# Substitutions in a nanobody against a ParB/Sulfiredoxin domain-containing protein

Target, a ParB/Sulfiredoxin domain-containing protein from Desulfatirhabdium butyrativorans: MSVFDYFIPTERSRILPLSRIQPREAVDPVRLERALEKMALAKSGILPKRRPIQVSCNPSGNYRVIDGNTTYYALVQLGEDAGVVEVVGE

Starting nanobody: QVQLQESGGGLVQPGGSLRLSCTASESMFNLVLVGWYRQISGKERELVARITRSGKFIDYSDSVKGRFTITRDNTKNTVYLQMNSLKRGDTAVYYCNAPDTSGRPPSKIWGQGTQVTVSS

Structure prediction before any mutation:
């Protein structure tokens, strides 16, 4: 299983366990469904793959989502254990 | 808290069919991607099929493509798995699953499972 099925990594990207990432907010089910559809199309090559999720490191050493909250929830629904992120401010 | 209940398991001969049902205790609106998983004895739980609320995204494992069909009836808060051409290798406990997106972090909702046994 490869997290790169859904993402194009960047030079600054890292792979983090989703358990280390805190979502910013609850997700709208309609937006989540659209994200799942786009991710499936990206995996099949019809749409571009997703950019890394933007996160910040909090004082506890875990991470909080800055951008890509819906993508985080889509990964959870797909049963992924990790995501491709960029840590902002590092 | 939404609860999921599976039904429809049983004993069937190879080549036979079964239809599993997964019923939610309340509206499935927030259960965006609902799926069937199975645990074959001695193995890890594996994806069988999953479907979005609209039905526009459907995903099958390679081992069941062409034999199993997942459908979803949101008016009945139920997801179905039609299993045709069953093989002995399909013997497993089948679980219904949906991530609950109302929480932070999100949680996963599992049913209690239903046994499917394919044996002659």

Numbering is sequential along each chain. The site spans the target's loop from P23 to V27 and two helical stretches, P29 to A40 and Y72 to L78. The nanobody's CDR1 lies across both helices, CDR2 gathers around target E33, and CDR3 reaches from target Q77 to the loop. Structures and outcomes alike are computed, with each effect judged by a predicted interface score and nothing measured in a lab.

## S102A

Binder S102, in CDR3, has no steady contact with the target. What happens when it becomes alanine?

The design scores about level with the start, which remains the running best. A102 only grazes target Y73, and binder L33 loses its backbone hydrogen bond to target Q77. The serine hydroxyl seems dispensable.

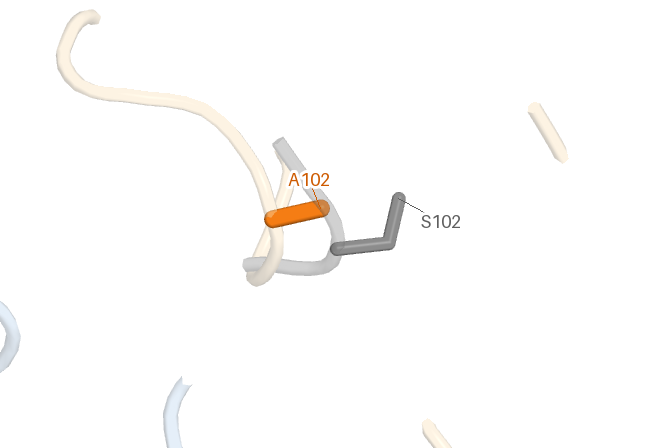
S102A, with the old side chain gray and the new one orange; target residues, blue in close-ups, are too distant to appear here. Each close-up shows one of several predicted models, with close polar atoms joined by dashes; the text goes by what most predictions agree on, which may be fewer bonds.

## F29Y + K56G

Binder F29 in CDR1 rests on target P29, and K56 in CDR2 on target E37. What comes of adding a hydroxyl to the first and removing the second's side chain?

The prediction hardly moves, and neither substitution is kept. Y29 still covers target P29, while G56 only brushes target E33 and E37, suggesting that the lysine's packing adds little.

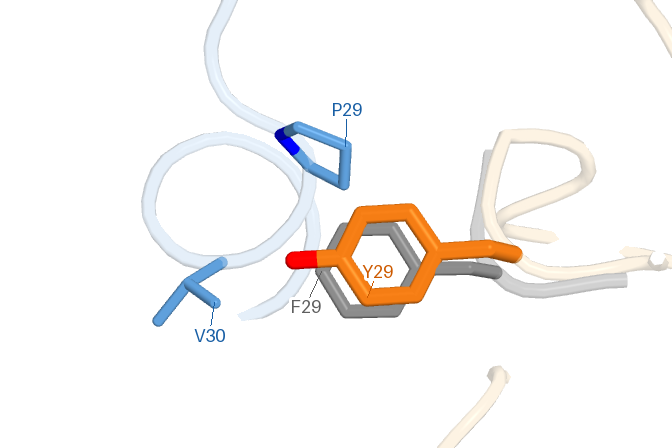
F29Y beside target P29 and V30.

## R50Y + S54G

In CDR2, R50 lies against target L78 and hydrogen bonds to its backbone, while S54 bonds to target E33 through both backbone and hydroxyl. How do tyrosine and glycine compare?

They come out far behind in the prediction and are dropped. The nanobody cannot be placed reliably, so there are no new contacts to read. Losing either side chain's hydrogen bond could be responsible.

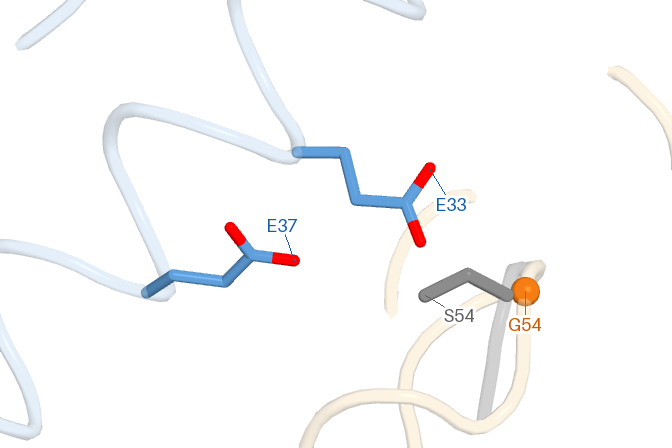
S54G near target E33 and E37.

## G55V + F57W

Also in CDR2, G55 skims target E33, and F57 sits against target A40 and L78. What does more bulk at both positions do?

The design ties with the running best and is set aside. V55 and W57 make the same contacts as their predecessors, so the extra bulk apparently fits without finding new partners.

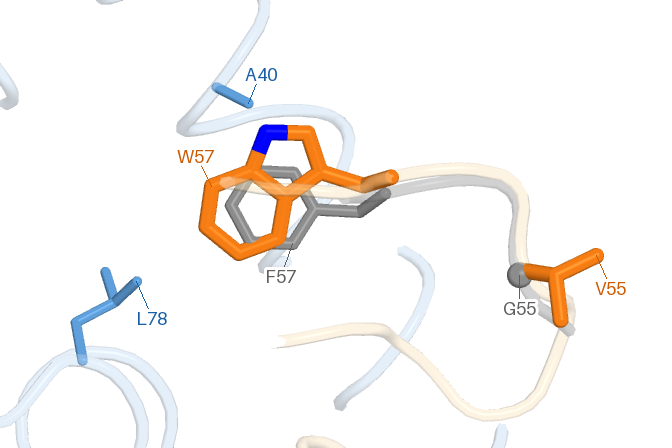
G55V + F57W with target A40 and L78.

## R104V

R104, in CDR3, hydrogen bonds to the backbone of target P23 and R24 and leans on P23 and E25. How does a short, branched valine fare?

It is predicted to bind more tightly, and this design becomes the running best. V104 nestles against target P23, E25 and A26. Binder P105 now meets target P23 and P99 gains a backbone hydrogen bond to target Q77, though F57 leaves target L78. Compact nonpolar packing probably suits this loop better than hydrogen bonds from a long, flexible arginine.

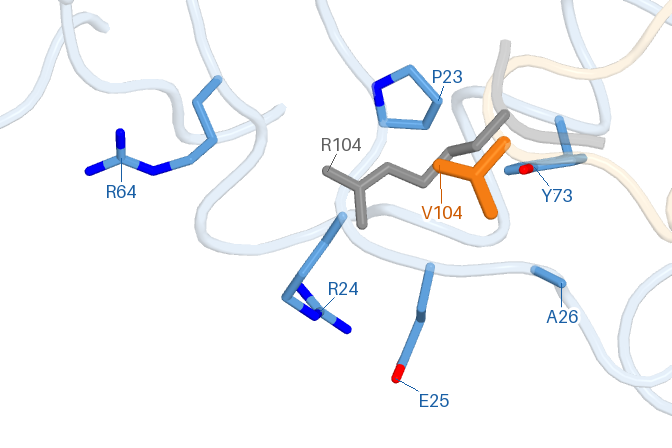
R104V among target P23, R24, E25, A26 and Y73.

## F29I + V32L

In CDR1, F29 touches target P29, and V32 fits against target P29, L32 and E33. What if they become isoleucine and leucine?

The design is far inferior by the score and is discarded. No trustworthy bound arrangement emerges. Leucine may crowd the helix, or the aromatic ring may be missed, but the two effects cannot be separated.

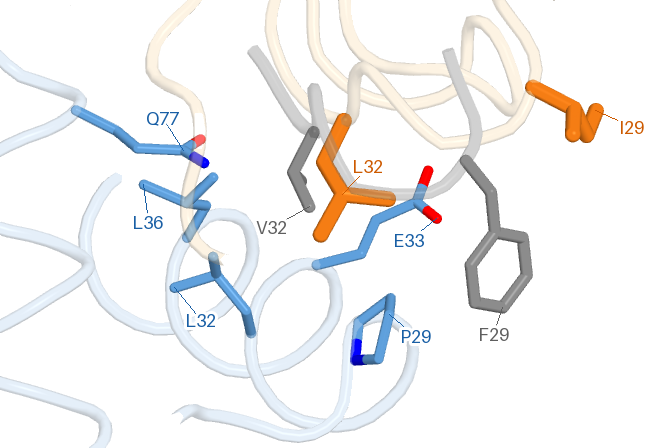
F29I + V32L facing target P29, L32, E33, L36 and Q77.

## G55R + G103E

Binder G55 scarcely reaches target E33, and G103 in CDR3 bonds through its backbone to target Y73. Does giving them charged side chains matter?

The score is about the same, so the running best stands. R55 stays at the fringe of target E33 without a salt bridge, E103 keeps the backbone bond, and binder T101 gains a main-chain hydrogen bond with target V27. Neither charge seems to find a partner.

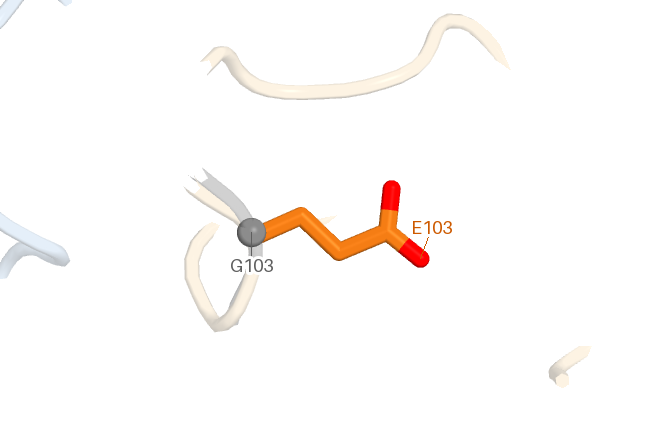
G103E, with no target residue near enough to draw.

## F57V + T101F

Binder F57 contacts target A40, while T101 in CDR3 sits among target V27, L32 and Y73. What follows from removing one ring and adding another?

This design is predicted to bind more weakly and is not kept. V57 touches target E37 and A40, and F101 adds target Q77 to the threonine's partners. However, binder L33 leaves target L36, P99 leaves target V76, and T52 loses its hydrogen bond to target E33. The new ring may wedge the surfaces apart, though F57V could share the blame.

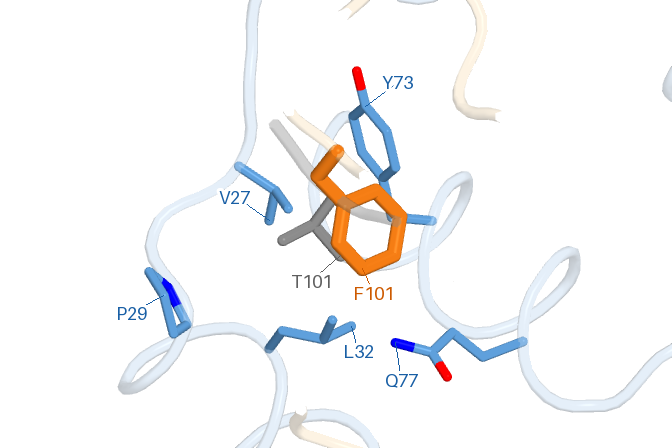
T101F amid target V27, P29, L32, Y73 and Q77.

## F29S + L33P

In CDR1, F29 covers target P29, while L33 lies against target L36 and Q77 and bonds to Q77 through its backbone. How do serine and proline do?

They fall far behind in the prediction, with no dependable placement, and are dropped. Proline has no backbone NH to donate and may bend the loop, while serine gives up a nonpolar ring. Either could explain the result.

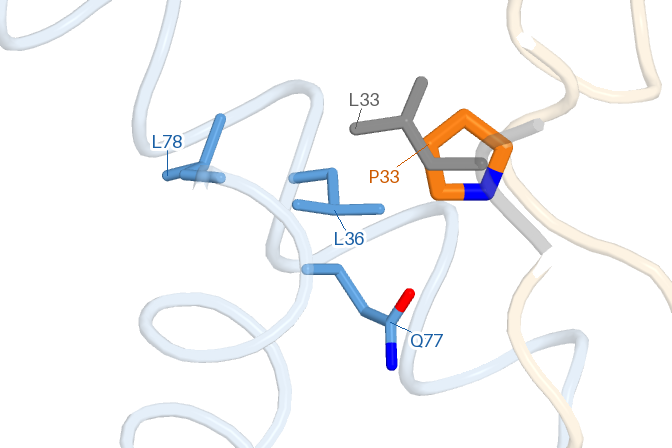
L33P next to target L36, Q77 and L78.

## P99V + G103W

In CDR3, P99 touches target V76 and Q77, with a backbone hydrogen bond to the latter, and G103 has its backbone bond to target Y73. What is the effect of valine and tryptophan?

The design is superior by the score, and both substitutions join R104V in the running best. V99 and W103 repeat the old contacts, while binder L33 loses target L36, so contacts do not explain the gain. Replacing a proline and a glycine may alter the loop's preferred shape.

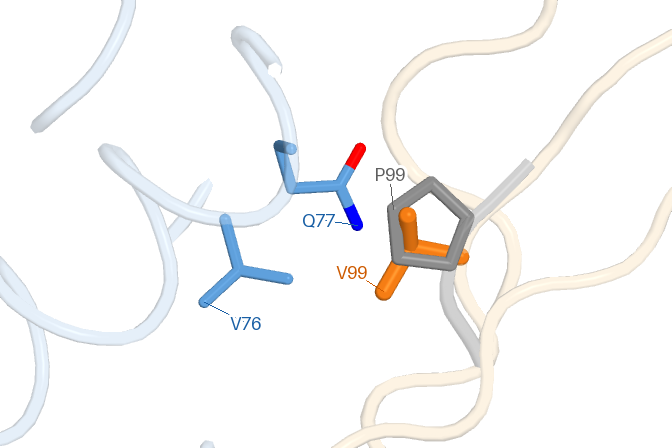
P99V against target V76 and Q77.

## P106W

P106, in CDR3, is tucked against target Y72, Y73 and V76. What does tryptophan do on this largely aromatic patch?

It is predicted to bind far more weakly, so proline stays. The modelled complex is too uncertain to show new contacts. The indole is probably too large, or the loop needs proline's rigidity.

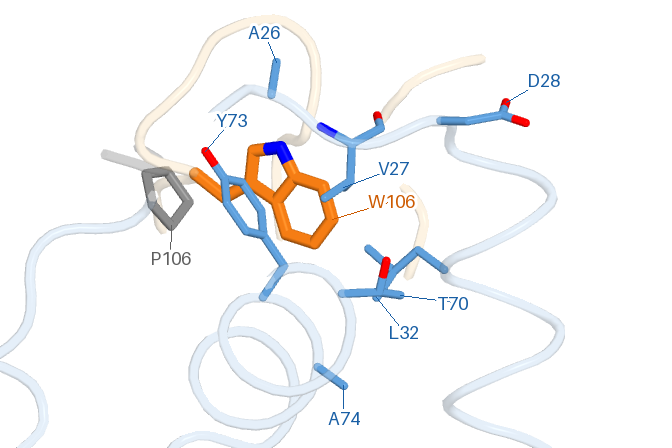
P106W laid onto the earlier design's pose, near target A26, V27, L32 and Y73.

## R50G + R53L

In CDR2, R50 bonds to the backbone of target L78, and R53 forms a salt bridge with target E33. What happens with glycine and leucine instead?

The design comes out far behind in the prediction and is discarded. G50 has no lasting contact, L53 settles on target P29, and binder F57 loses target A40. Two polar links vanish together, but both designs replacing R50 fare very poorly, which casts suspicion on that loss.

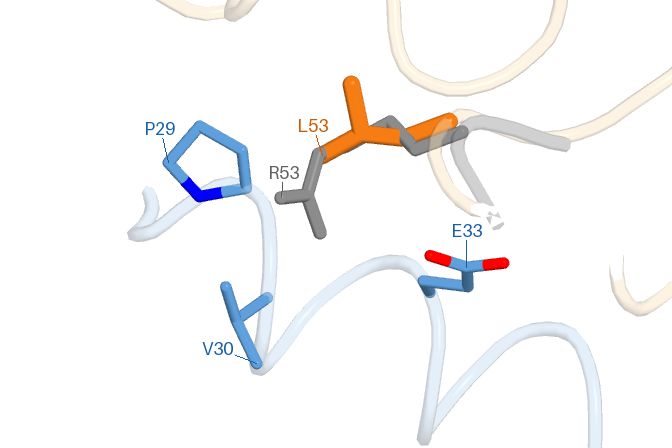
R53L with target P29, V30 and E33.

## R53K + W103F

Binder R53 pairs with target E33, and the backbone of W103 bonds to target Y73. How do two conservative substitutions compare?

They score roughly even with the running best and are not adopted. K53 only brushes target E33, F103 keeps the backbone bond, and binder R50 and K56 gain packing on target L78 and E37, respectively. Neither the salt bridge nor the indole appears essential.

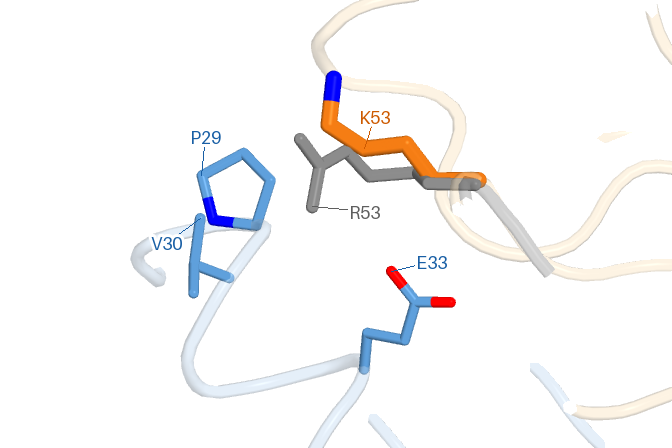
R53K near target P29, V30 and E33.

## T52S + V104R

T52, in CDR2, touches and hydrogen bonds to target E33, while binder V104 lies along target P23, E25 and A26. What if threonine becomes serine and the arginine returns?

The result is greatly inferior by the score, leaving the running best unchanged. S52 preserves the threonine's contacts. R104 bonds to the backbone of target R24 but gives up A26, and CDR3 loses the links from T101 to target L32, W103 to target Y73 and P105 to target P23. Given R104V alone, arginine is the likelier cause, though T52S may contribute.

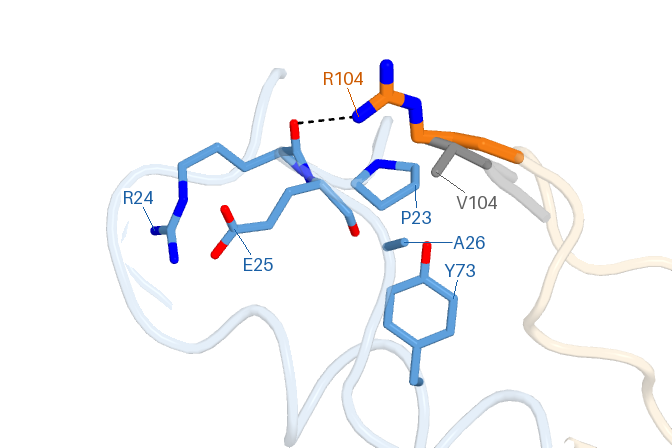
V104R beside target P23, R24, E25, A26 and Y73.

## R53Y + K56T

Binder R53 makes its salt bridge to target E33, and K56 now only grazes target E37. What comes of making both neutral?

The design comes out ahead in the prediction and becomes the running best. Y53 hardly meets target E33, but T56 bonds to that glutamate through backbone and hydroxyl, and the backbone of G55 joins in. Binder L33 regains target L36, while V99 loses its backbone bond to target Q77. A close cradle of neutral donors may suit the carboxylate better than the salt bridge, although neither substitution is tested alone.

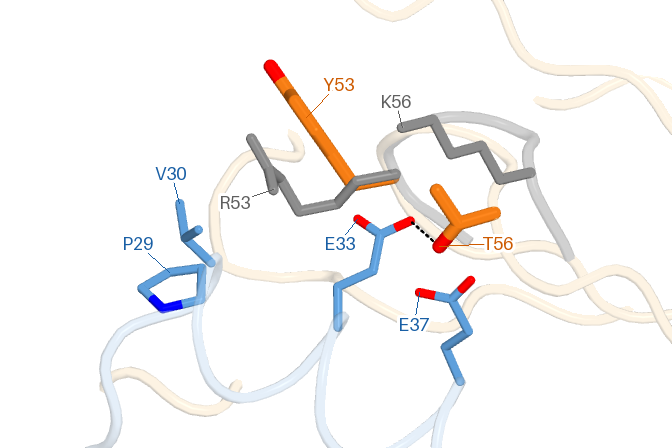
R53Y + K56T with target P29, V30, E33 and E37.

## S54D + V104D

Binder S54 hydrogen bonds to target E33, and V104 rests on target P23, E25 and A26. How does aspartate fare at both?

Predicted binding is far weaker, no reliable complex forms, and the pair is dropped. Each aspartate would sit near a target glutamate, so charge repulsion at either place is plausible.

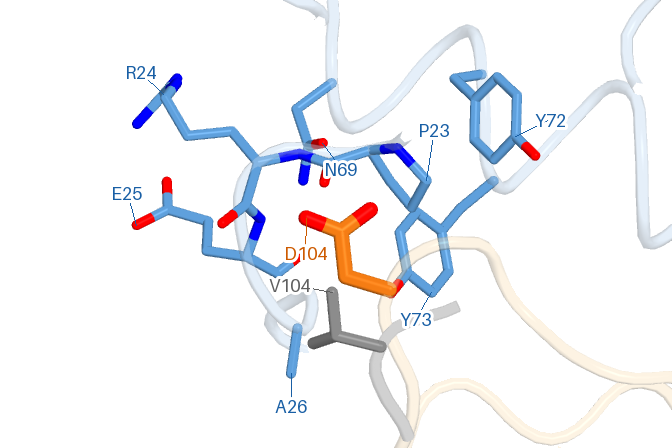
V104D laid onto the earlier design's pose, near target P23, R24, E25, A26 and Y73.

## R53Y + K56T + P99V + G103W + R104V

The best design overall carries these substitutions and comes out far ahead of the start, with a confidently predicted interface.

Its sequence: QVQLQESGGGLVQPGGSLRLSCTASESMFNLVLVGWYRQISGKERELVARITYSGTFIDYSDSVKGRFTITRDNTKNTVYLQMNSLKRGDTAVYYCNAVDTSWVPPSKIWGQGTQVTVSS

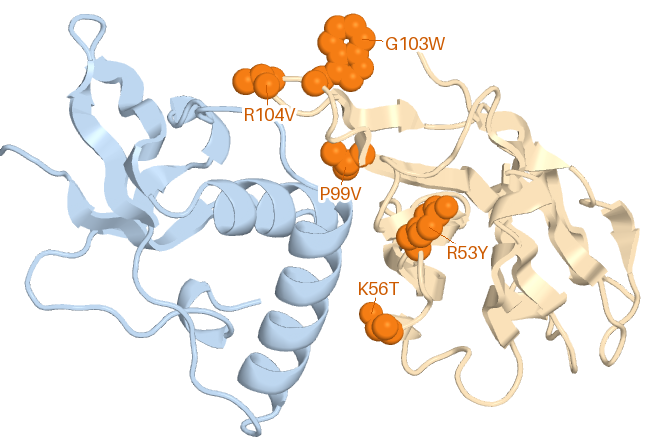
The final complex, with the target pale blue, the binder pale orange and side chains that differ from the start as orange spheres.

## What does this target want from a binder?

The predictions favor neutral hydrogen bond donors around target E33, supplied by binder T52, S54, T56 and the backbone of G55. A salt bridge from position 53 appears optional, whereas R50, reaching the backbone of target L78, seems worth keeping.

Elsewhere they favor snug, mostly nonpolar packing. The clearest cases, each tested alone, are a compact valine at binder 104 against the target loop and proline at 106 against target Y72, Y73 and V76. Paired substitutions suggest keeping binder F29, V32 and L33 on the helices and a small side chain at 101. Binder V99 and W103 are favored as a pair, though position 103 binds through its backbone and tolerates varied side chains.

The predictions disfavor tryptophan at binder 106 and arginine at 104. Less certainly, they also argue against extra bulk at 32 or 101, proline at 33, and acidic side chains facing target E25 or E33.